# An antibody interface on TusA

TusA is a small sulfur carrier protein from Enterobacterales. The site here spans a helical face, the neighbouring strands and a short loop, and the binder is an antibody Fv. All structures and outcomes are computer predictions, untested by experiment.

Target sequence: MILNLIGLRCPEPIMVIRKTIRNIKKNEKILVLSDDPATKRDIPNFCYFMEHQLLKHEITIKPYRFLLKKGL

Starting design: VH: QVQLVQSGAELKKPGSSVKVSCKASGYTFKTDDINWVKQAPGQGLEWIGRIDLELDSLHYNQDFKDKATLTVDKSTNTAYMELSSLRSEDTAVYYCARQEDDEITDWGQGTLVTVSS VL: DIQMTQSPSTLSASVGDRVTITCKASENVLYFLSWYQQKPGKAPKLLIYGAKNLHTGVPSRFSGSGSGTDFTLTISSLQPDDFATYYCGQTFLDPYTFGQGTKVEVK

Predicted structure:
Amino acid sequence: MILNLIGLRCPEPIMVIRKTIRNIKKNEKILVLSDDPATKRDIPNFCYFMEHQLLKHEITIKPYRFLLKKGL
Amino acid sequence: QVQLVQSGAELKKPGSSVKVSCKASGYTFKTDDINWVKQAPGQGLEWIGRIDLELDSLHYNQDFKDKATLTVDKSTNTAYMELSSLRSEDTAVYYCARQEDDEITDWGQGTLVTVSS
Amino acid sequence: DIQMTQSPSTLSASVGDRVTITCKASENVLYFLSWYQQKPGKAPKLLIYGAKNLHTGVPSRFSGSGSGTDFTLTISSLQPDDFATYYCGQTFLDPYTFGQGTKVEVK
């Protein structure tokens, strides 16, 4: 599943990710695309505190790419 | 049991190239990144780059972008690093290392590349 | 590039000592910090990942702490097998970077 957040700015990217994750099954993967510099740290922190897996992150060049796997 | 087995030591002349192999056993290259790391004699660790097979991306340290070329042969479960235009400062041990879930976990035994005239 | 600075560069210790090694990042790397052990002629070996998580098979005398820019590796009671060089490394931002190393040697 690809979630395109390009153009969104804090706090919208995290709000959309939370909503999307509620509506998917455990162990499903989401590839998140973003370009807000805040997401470089906000998305990894969201995964850490909400106990979802951050499988990969690519934040050197825009768009940033985050591969998430829903935990609990 | 995950294991990365690298090709043997190489003695090379300046200006030549070398291709180091890294064969995985105990797992198949699918979603993991394969990293390459240089350690010059008596020195610390220097990251060269990685290949991500799941996101289909290549990442190079800018210092190695014109020196190293990273590839993977999925049919033989083997990663490769080619070093071009070898010079004496390229003399080092080169490691491949598996990255799983953003963590570098398993390292190959290392390949010594010696460049001398 | 994110610079990783270890302290001390060399440390003389005896079996049974508590050993503390610090690692400082020039930028916030969150929890993307690992500790590695390397013995002469051998590949690095993962000890700690995610700043504080003990890798499978690593003795419990090893522990990691910190987040952001300041990290610590602790060996609670040094054993003969622990004389080695230790590196921290960050995987938050390309290029991945390592500390310069801390050699733990026999007093």
């Amino acid at each position: 599943m690809i979630l395109n957040l390009i153009g969104l700015r804090c706090p919208e990217p995290i709000m959309v990710i939370r909503k999307t994750i509620r509506n998917i099954k455990k162990n499903e993967k989401i590839l998140v695309l973003s370009d807000d510099p805040a997401t470089k740290r906000d998305i990894p922190n969201f995964c850490y505190f909400m106990e979802h897996q951050l499988l990969k992150h690519e934040i050197t060049i825009k768009p940033y790419r985050f591969l998430l796997k829903k935990g609990l | 049991q995950v294991q990365l087995v690298q090709s043997g030591a190489e003695l090379k002349k300046p200006g030549s190239s070398v291709k180091v192999s890294c064969k995985a056993s105990g797992y198949t290259f699918k979603t993991d990144d394969i990293n390459w790391v240089k350690q010059a004699p008596g020195q610390g660790l220097e990251w060269i780059g990685r290949i991500d097979l799941e996101l289909d991306s290549l990442h190079y340290n800018q210092d190695f972008k014109d020196k190293a070329t990273l590839t993977v042969d999925k049919s033989t479960n083997t990663a490769y690093m080619e070093l071009s235009s070898l010079r004496s400062e390229d003399t080092a041990v080169y490691y491949c290392a598996r990255q799983e879930d953003d963590e570098i976990t398993d390292w190959g035994q290392g390949t010594l590349v010696t460049v001398s005239s | 590039d994110i610079q990783m600075t270890q302290s001390p560069s060399t440390l003389s210790a005896s079996v049974g000592d508590r050993v503390t090694i610090t690692c400082k990042a020039s930028e916030n790397v969150l929890y993307f910090l690992s500790w590695y052990q390397q013995k002469p002629g051998k590949a690095p070996k993962l000890l700690i990942y995610g700043a504080k998580n003990l890798h499978t098979g690593v003795p419990s005398r090893f522990s990691g702490s910190g987040s952001g820019t300041d990290f610590t590796l602790t060996i609670s009671s040094l054993q003969p097998d622990d004389f080695a060089t230790y590196y921290c490394g960050q995987t938050f931002l390309d290029p991945y970077t390592f500390g310069q190393g801390t050699k733990v040697e026999v007093k």

Binder residues carry H: for the heavy chain or L: for the light chain, and unprefixed residues are the target's. Numbering is sequential along each chain. Each design is made from, and compared with, the best one so far, called the parent.

## Heavy-chain loops along the strand

Q: H:D101 grazes Q53, L54 and L55, while H:D102 packs on K56 and hydrogen-bonds to H57. Is the variant with H:D101K and H:D102T predicted to be a stronger binder?

A: Yes, stronger in the model, and it becomes the parent. H:K101 hydrogen-bonds to Q53 and rests on L55, while H:T102 lies against L54 and H57. Shedding two acids beside these leucines may help, though neither mutation can be credited alone.

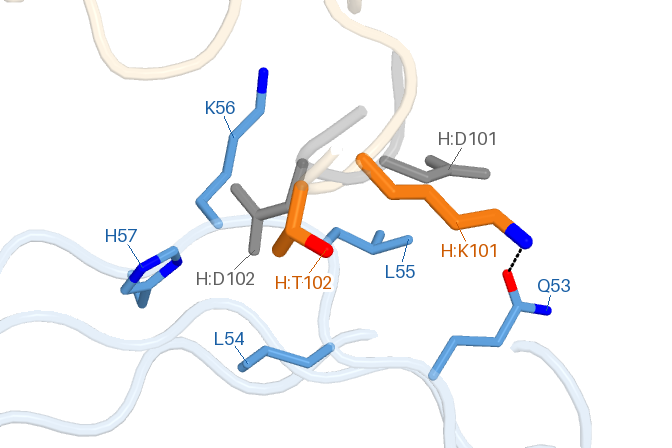
H:D101K and H:D102T near Q53 through H57, with old side chains gray, new ones orange and target residues blue. These views use one predicted model apiece and draw its polar contacts as dashes; the discussion ignores those that don't recur across predictions.

Q: H:R50 only brushes H57 and E58. Is the H:R50G variant worth pursuing for binding?

A: No, it is predicted to bind far worse. Glycine makes no steady target contact, but losing so light a touch hardly explains the drop. The arginine may brace nearby loops or offset negative charge around E58.

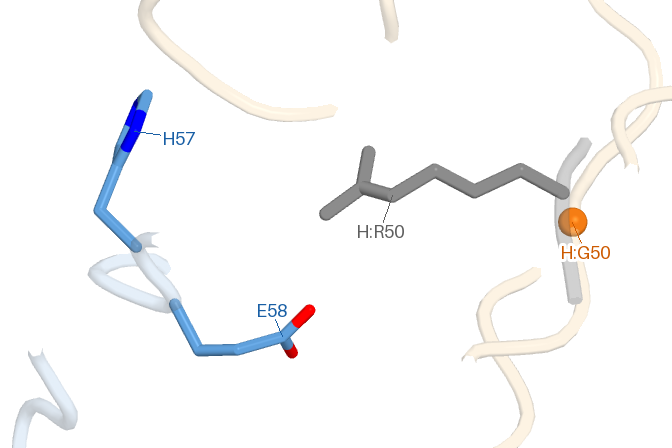
H:R50G beside H57 and E58.

## The light chain at the helix

Q: L:L30 packs on R41 and P44. L:Y31 lies against P44 and Y48 and hydrogen-bonds to the P44 backbone. Tighter or looser binding after L:L30M and L:Y31L?

A: Much looser, by prediction. L:M30 touches R41 and N45, and L:L31 keeps only Y48. Elsewhere, L:F92 loses its contact with K40 and L:D94 its hydrogen bond to T60. Both mutated positions let go of P44, a plausible cause.

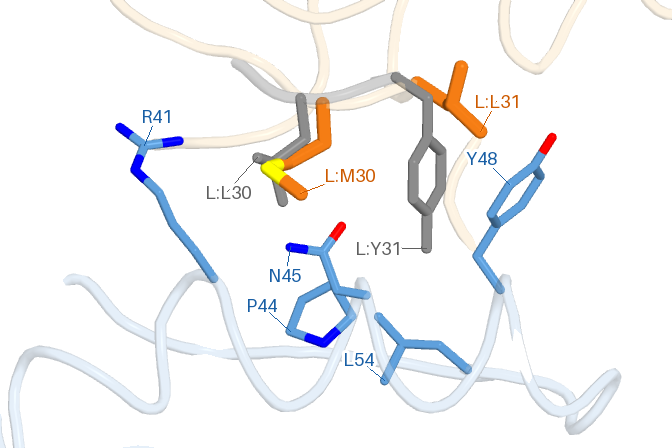
L:L30M and L:Y31L with R41, P44, N45, Y48 and L54.

Q: L:F32 sits against P44, L54 and H57. Would L:F32S tighten or loosen the modelled grip?

A: Loosen it. Serine makes no lasting contact, and L:F92 again leaves K40. A small polar side chain probably underfills this largely nonpolar spot between helix and strand.

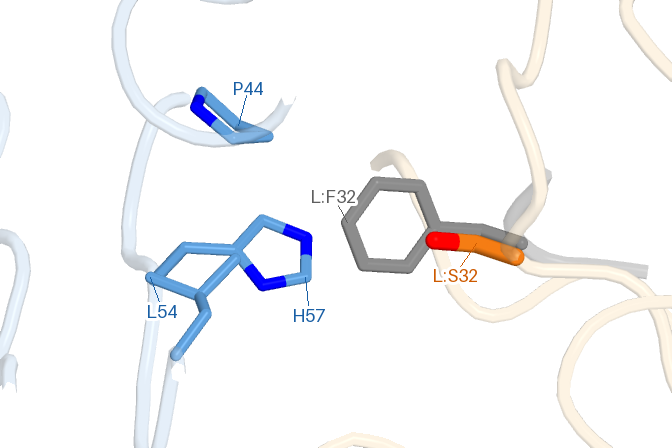
L:F32S with P44, L54 and H57.

## Around H57 and the helical face

Q: H:T102 packs on L54 and H57. Is the H:T102S variant expected to be a stronger binder?

A: No, it is predicted to bind about as well, and the parent keeps threonine. Serine gives up the packing but hydrogen-bonds to H57, apparently an even trade.

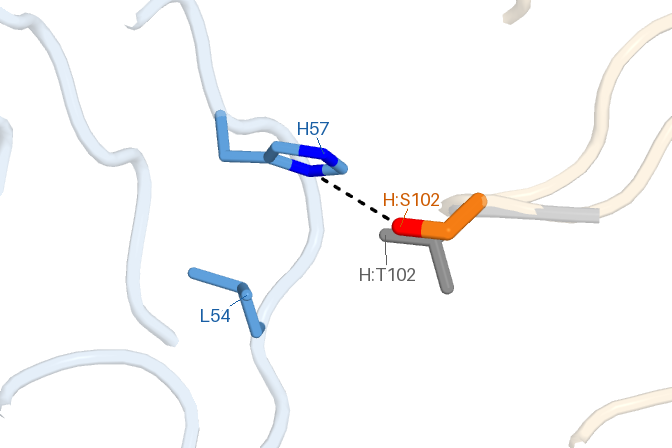
H:T102S beside L54 and H57.

Q: H:R50 skims H57 and E58, H:S57 hydrogen-bonds to E58, L:N28 meets R41 through packing and a backbone hydrogen bond, and L:D94 hydrogen-bonds to T60. Is a variant combining H:R50E, H:S57D, L:N28V and L:D94N worth pursuing?

A: No, predicted binding is far worse, and the model cannot place the antibody reliably. Two new acids near E58 could repel it, but no single mutation can be blamed.

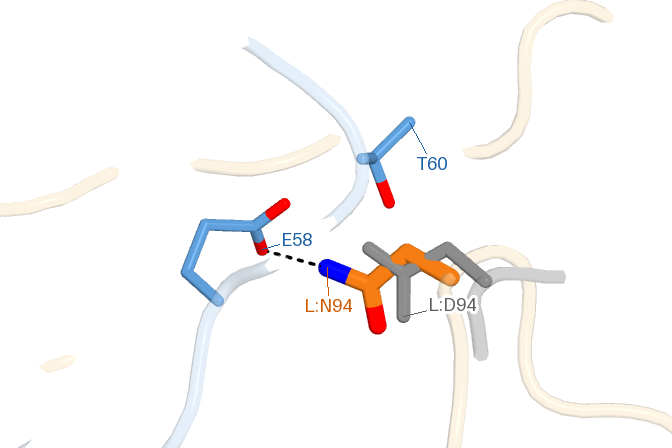
L:D94N with E58 and T60.

Q: L:L30 rests on R41 and P44. Tighter or looser binding after L:L30E?

A: Looser, the model predicts. Glutamate packs on R41, forms a salt bridge with it and hydrogen-bonds to N45. However, its P44 contact is gone, and L:F92 slips off K40. Exposed polar contacts compete with water and seem a poor exchange for leucine covering the proline ring.

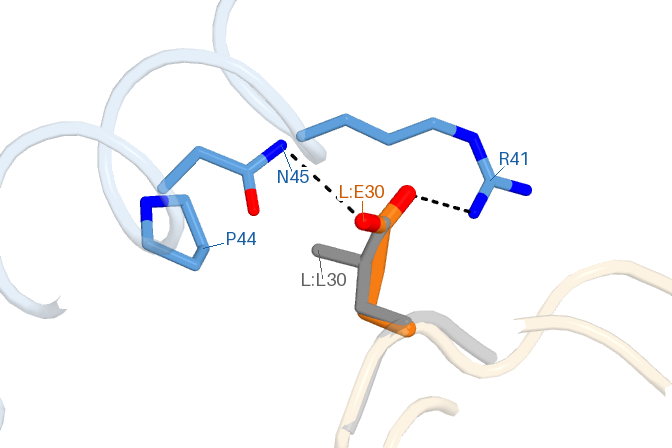
L:L30E with R41, P44 and N45.

Q: L:Y31 holds P44 and Y48, and L:F32 touches P44, L54 and H57. L:F92 packs on K40, R41 and I59 with a backbone hydrogen bond to H57, and L:D94 bonds to T60. Would L:Y31V, L:F32R, L:F92Y and L:D94A together tighten or loosen the grip?

A: Loosen it greatly in the prediction, which gives no dependable pose. Valine cannot make the tyrosine's side-chain hydrogen bond, and arginine brings charge to a largely nonpolar spot. Either might contribute, but the four mutations are not separated.

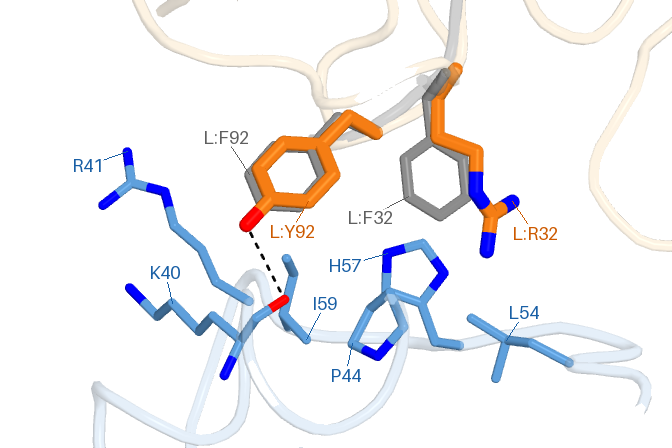
L:F92Y and L:F32R with K40, R41, P44, L54, H57 and I59.

## Around K56, E58 and the K40 edge

Q: H:D52 packs on K56 and forms a salt bridge with it, while lying close to the like-charged E58. Is the H:D52V variant predicted to be a stronger binder?

A: Yes, stronger in the model, and it is the new parent. Valine keeps just the packing on K56. Relieving repulsion from E58 probably outweighs the lost salt bridge, especially as H:D33 still pairs with K56.

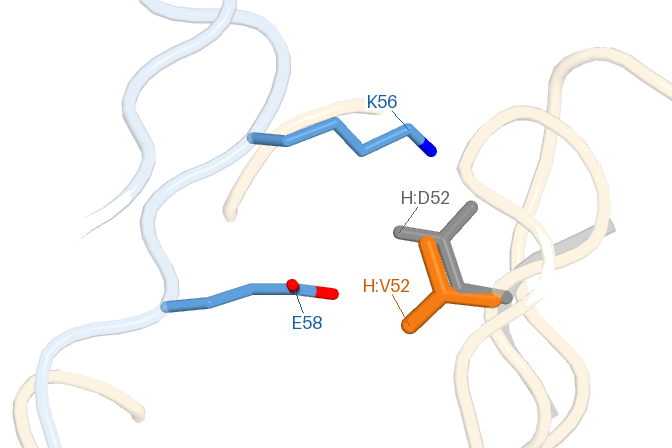
H:D52V with K56 and E58.

Q: H:T31 makes a backbone hydrogen bond to K56, and H:I34 has no steady target contact. L:F32 lies on P44, L54 and H57, while L:F92 packs on K40 and I59 and bonds to H57 through the backbone. Is the variant with H:T31D, H:I34V, L:F32L and L:F92Y worth pursuing?

A: Yes, it is predicted to bind better, and all four mutations pass into the parent. H:D31 keeps the backbone bond, H:V34 stays off the target, and L:L32 only grazes H57. L:Y92 retains the phenylalanine's contacts and adds a hydrogen bond to the K40 backbone. Meanwhile, H:K101 loses its bond to Q53, and L:D94 stops packing on T60 but still bonds to it.

The new hydrogen bond may help, though it is not tested alone. The ring at light-chain position 32 is dispensable in this setting, perhaps because leucine keeps nonpolar bulk that serine lacks.

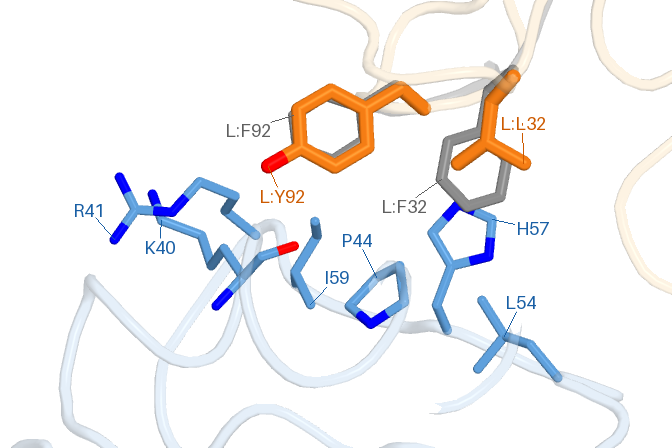
L:F92Y and L:F32L with K40, R41, P44, L54, H57 and I59.

Q: H:D33 forms a salt bridge with K56, and L:L30 covers R41 and P44. Tighter or looser binding after H:D33V and L:L30P?

A: Far looser by prediction, with no trustworthy placement on the target. Valine removes the remaining salt bridge to K56, and proline may distort CDR-L1. Either could account for the result.

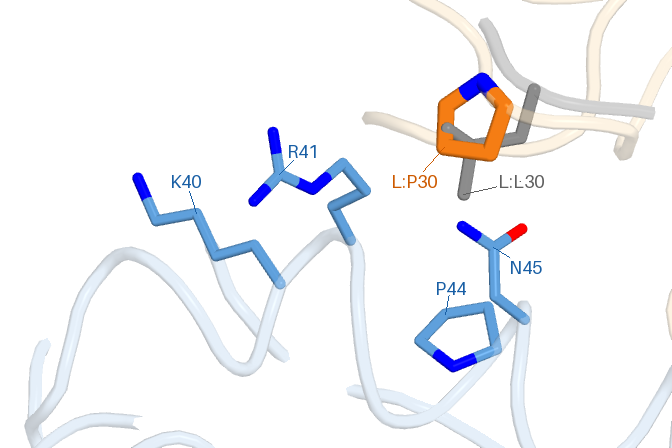
L:L30P with K40, R41, P44 and N45.

## CDR-H2 and the light-chain loops

Q: H:L55 packs on K56, E58 and R65, with a backbone hydrogen bond to R65. L:L30 touches R41 and P44, L:Y31 holds P44 and Y48, and L:D94 bonds to T60. Would H:L55F, L:L30F, L:Y31R and L:D94L tighten or loosen the grip?

A: Loosen it sharply, according to the model, which finds no convincing pose. The larger rings may crowd sites that fit leucine, and arginine may be repelled by the basic helix. These remain guesses.

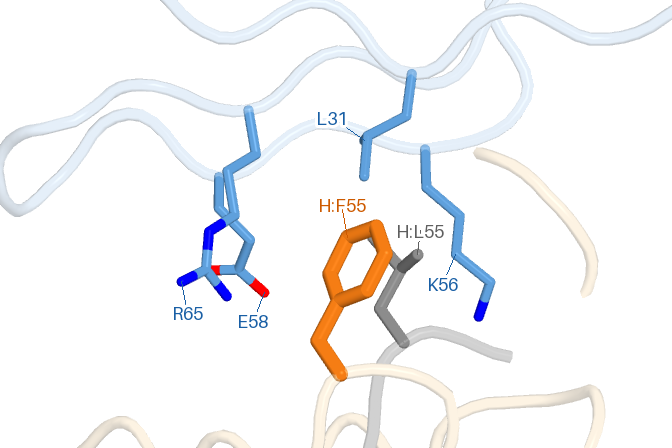
H:L55F with the target's L31, K56, E58 and R65.

Q: H:S57 hydrogen-bonds to E58. L:Y92 packs on K40 and I59, bonds to the K40 backbone and makes a backbone bond to H57. Is the variant with H:S57A and L:Y92S a stronger binder in the model?

A: No, it is predicted to be much weaker, and its pose is uncertain. Alanine has no hydroxyl for E58, and serine is likely too short to span K40 and I59. Their separate costs are unknown.

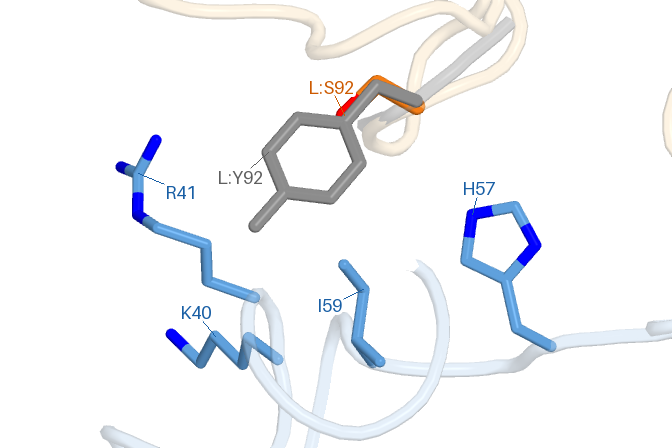
L:Y92S with K40, R41, H57 and I59.

Q: H:K30 makes no steady target contact, H:V52 rests on K56, H:S57 bonds to E58, and H:K101 lies on L55. Is the variant with H:K30S, H:V52D, H:S57T and H:K101D worth pursuing?

A: No, it is expected to bind worse. H:S30 stays off the target, H:T57 bonds to and packs on E58, and H:D101 bonds to Q53 while touching L55. H:D52 regains both the K56 salt bridge and the unfavorable approach to E58, and H:L55 loses its backbone bond to R65. The returning repulsion is a likely contributor, since H:D52V helps on its own.

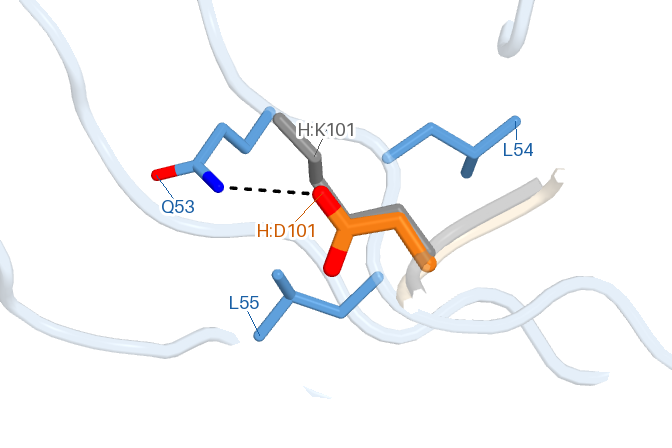
H:K101D with Q53, L54 and L55.

Q: H:E54 forms a salt bridge with K29 and packs on K56 and L67, and H:K101 touches L55. L:Y31 holds P44 and Y48, and L:T91 makes a backbone bond to H57. Tighter or looser binding after H:E54D, H:K101R, L:Y31R and L:T91Y?

A: Much looser, the model says. The shorter H:D54 pairs with K56, abandoning K29 and L67, and L:R31 keeps Y48 but loses P44. H:R101 and L:Y91 preserve the old contacts, so suspicion falls mainly on the other two mutations.

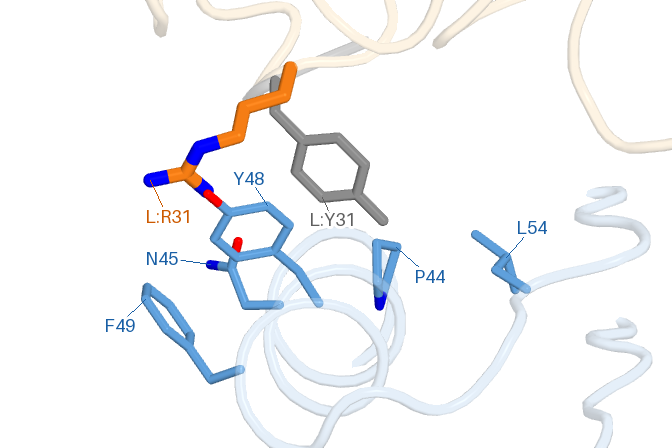
L:Y31R with P44, N45, Y48, F49 and L54.

Q: H:R50 brushes H57 and E58, H:L55 engages K56, E58 and R65, H:S57 bonds to E58, and L:L30 sits on R41 and P44. Would H:R50G, H:L55F, H:S57D and L:L30V tighten or loosen the grip?

A: Loosen it greatly, by prediction. H:G50 makes no steady contact, H:F55 packs on the target's L31 and K56 but loses E58 and R65, and L:V30 keeps only R41. H:D57 forms a salt bridge with R65 but sits near the like-charged E58. Elsewhere, L:N28 gains packing on R41 and L:L32 on H57, while H:E54 leaves K56. H:R50G is very costly alone and could explain much of this.

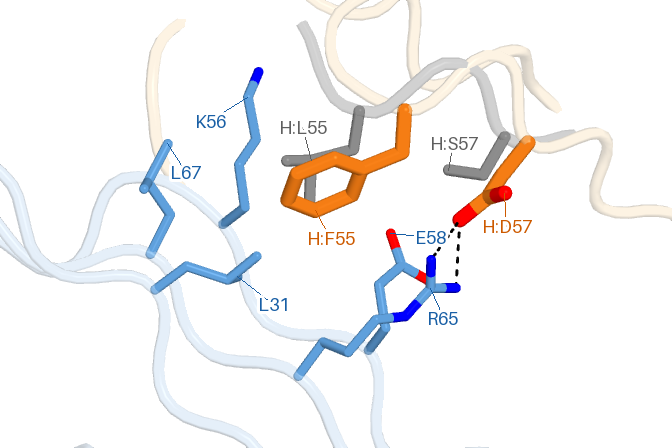
H:L55F and H:S57D with the target's L31, K56, E58, R65 and L67.

## The whole interface

The best design carries H:T31D, H:I34V, H:D52V, H:D101K, H:D102T, L:F32L and L:F92Y. It is predicted to bind far better than the starting design, with a confidently modelled interface.

Final sequence: VH: QVQLVQSGAELKKPGSSVKVSCKASGYTFKDDDVNWVKQAPGQGLEWIGRIVLELDSLHYNQDFKDKATLTVDKSTNTAYMELSSLRSEDTAVYYCARQEKTEITDWGQGTLVTVSS VL: DIQMTQSPSTLSASVGDRVTITCKASENVLYLLSWYQQKPGKAPKLLIYGAKNLHTGVPSRFSGSGSGTDFTLTISSLQPDDFATYYCGQTYLDPYTFGQGTKVEVK

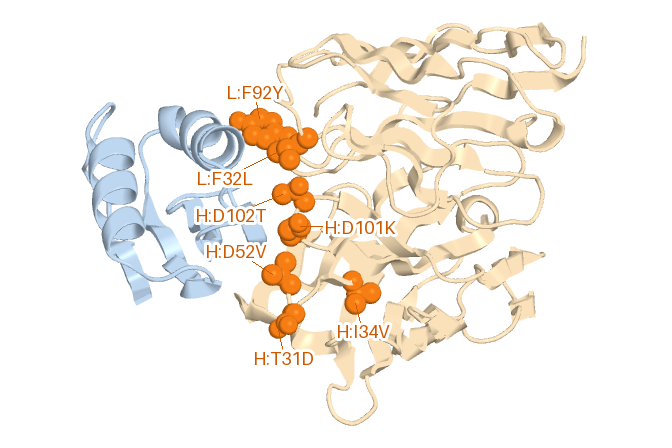
The final complex, with the target pale blue, the binder pale orange and side chains that differ from the start as orange spheres.

Along the strands, the predictions favor H:D33 paired with K56, a nonpolar H:V52 beside it, H:E54 reaching K29, and H:L55 against R65. E58 takes hydrogen bonds from H:S57 and H:H59, and H:R50 matters despite its faint contact. In CDR-H3, H:K101 with threonine or serine at position 102 is preferred to the original acids.

On the helix, the predictions favor L:L30 and L:Y31 covering P44, nonpolar bulk at L:L32, and L:Y92 spanning K40 and I59, with L:D94 bonding to T60 nearby. Several of these preferences rest on combined mutations and are tentative. The models argue against placing acids near E58, stripping the side chain from H:R50, and trading packing on P44 for an exposed salt bridge.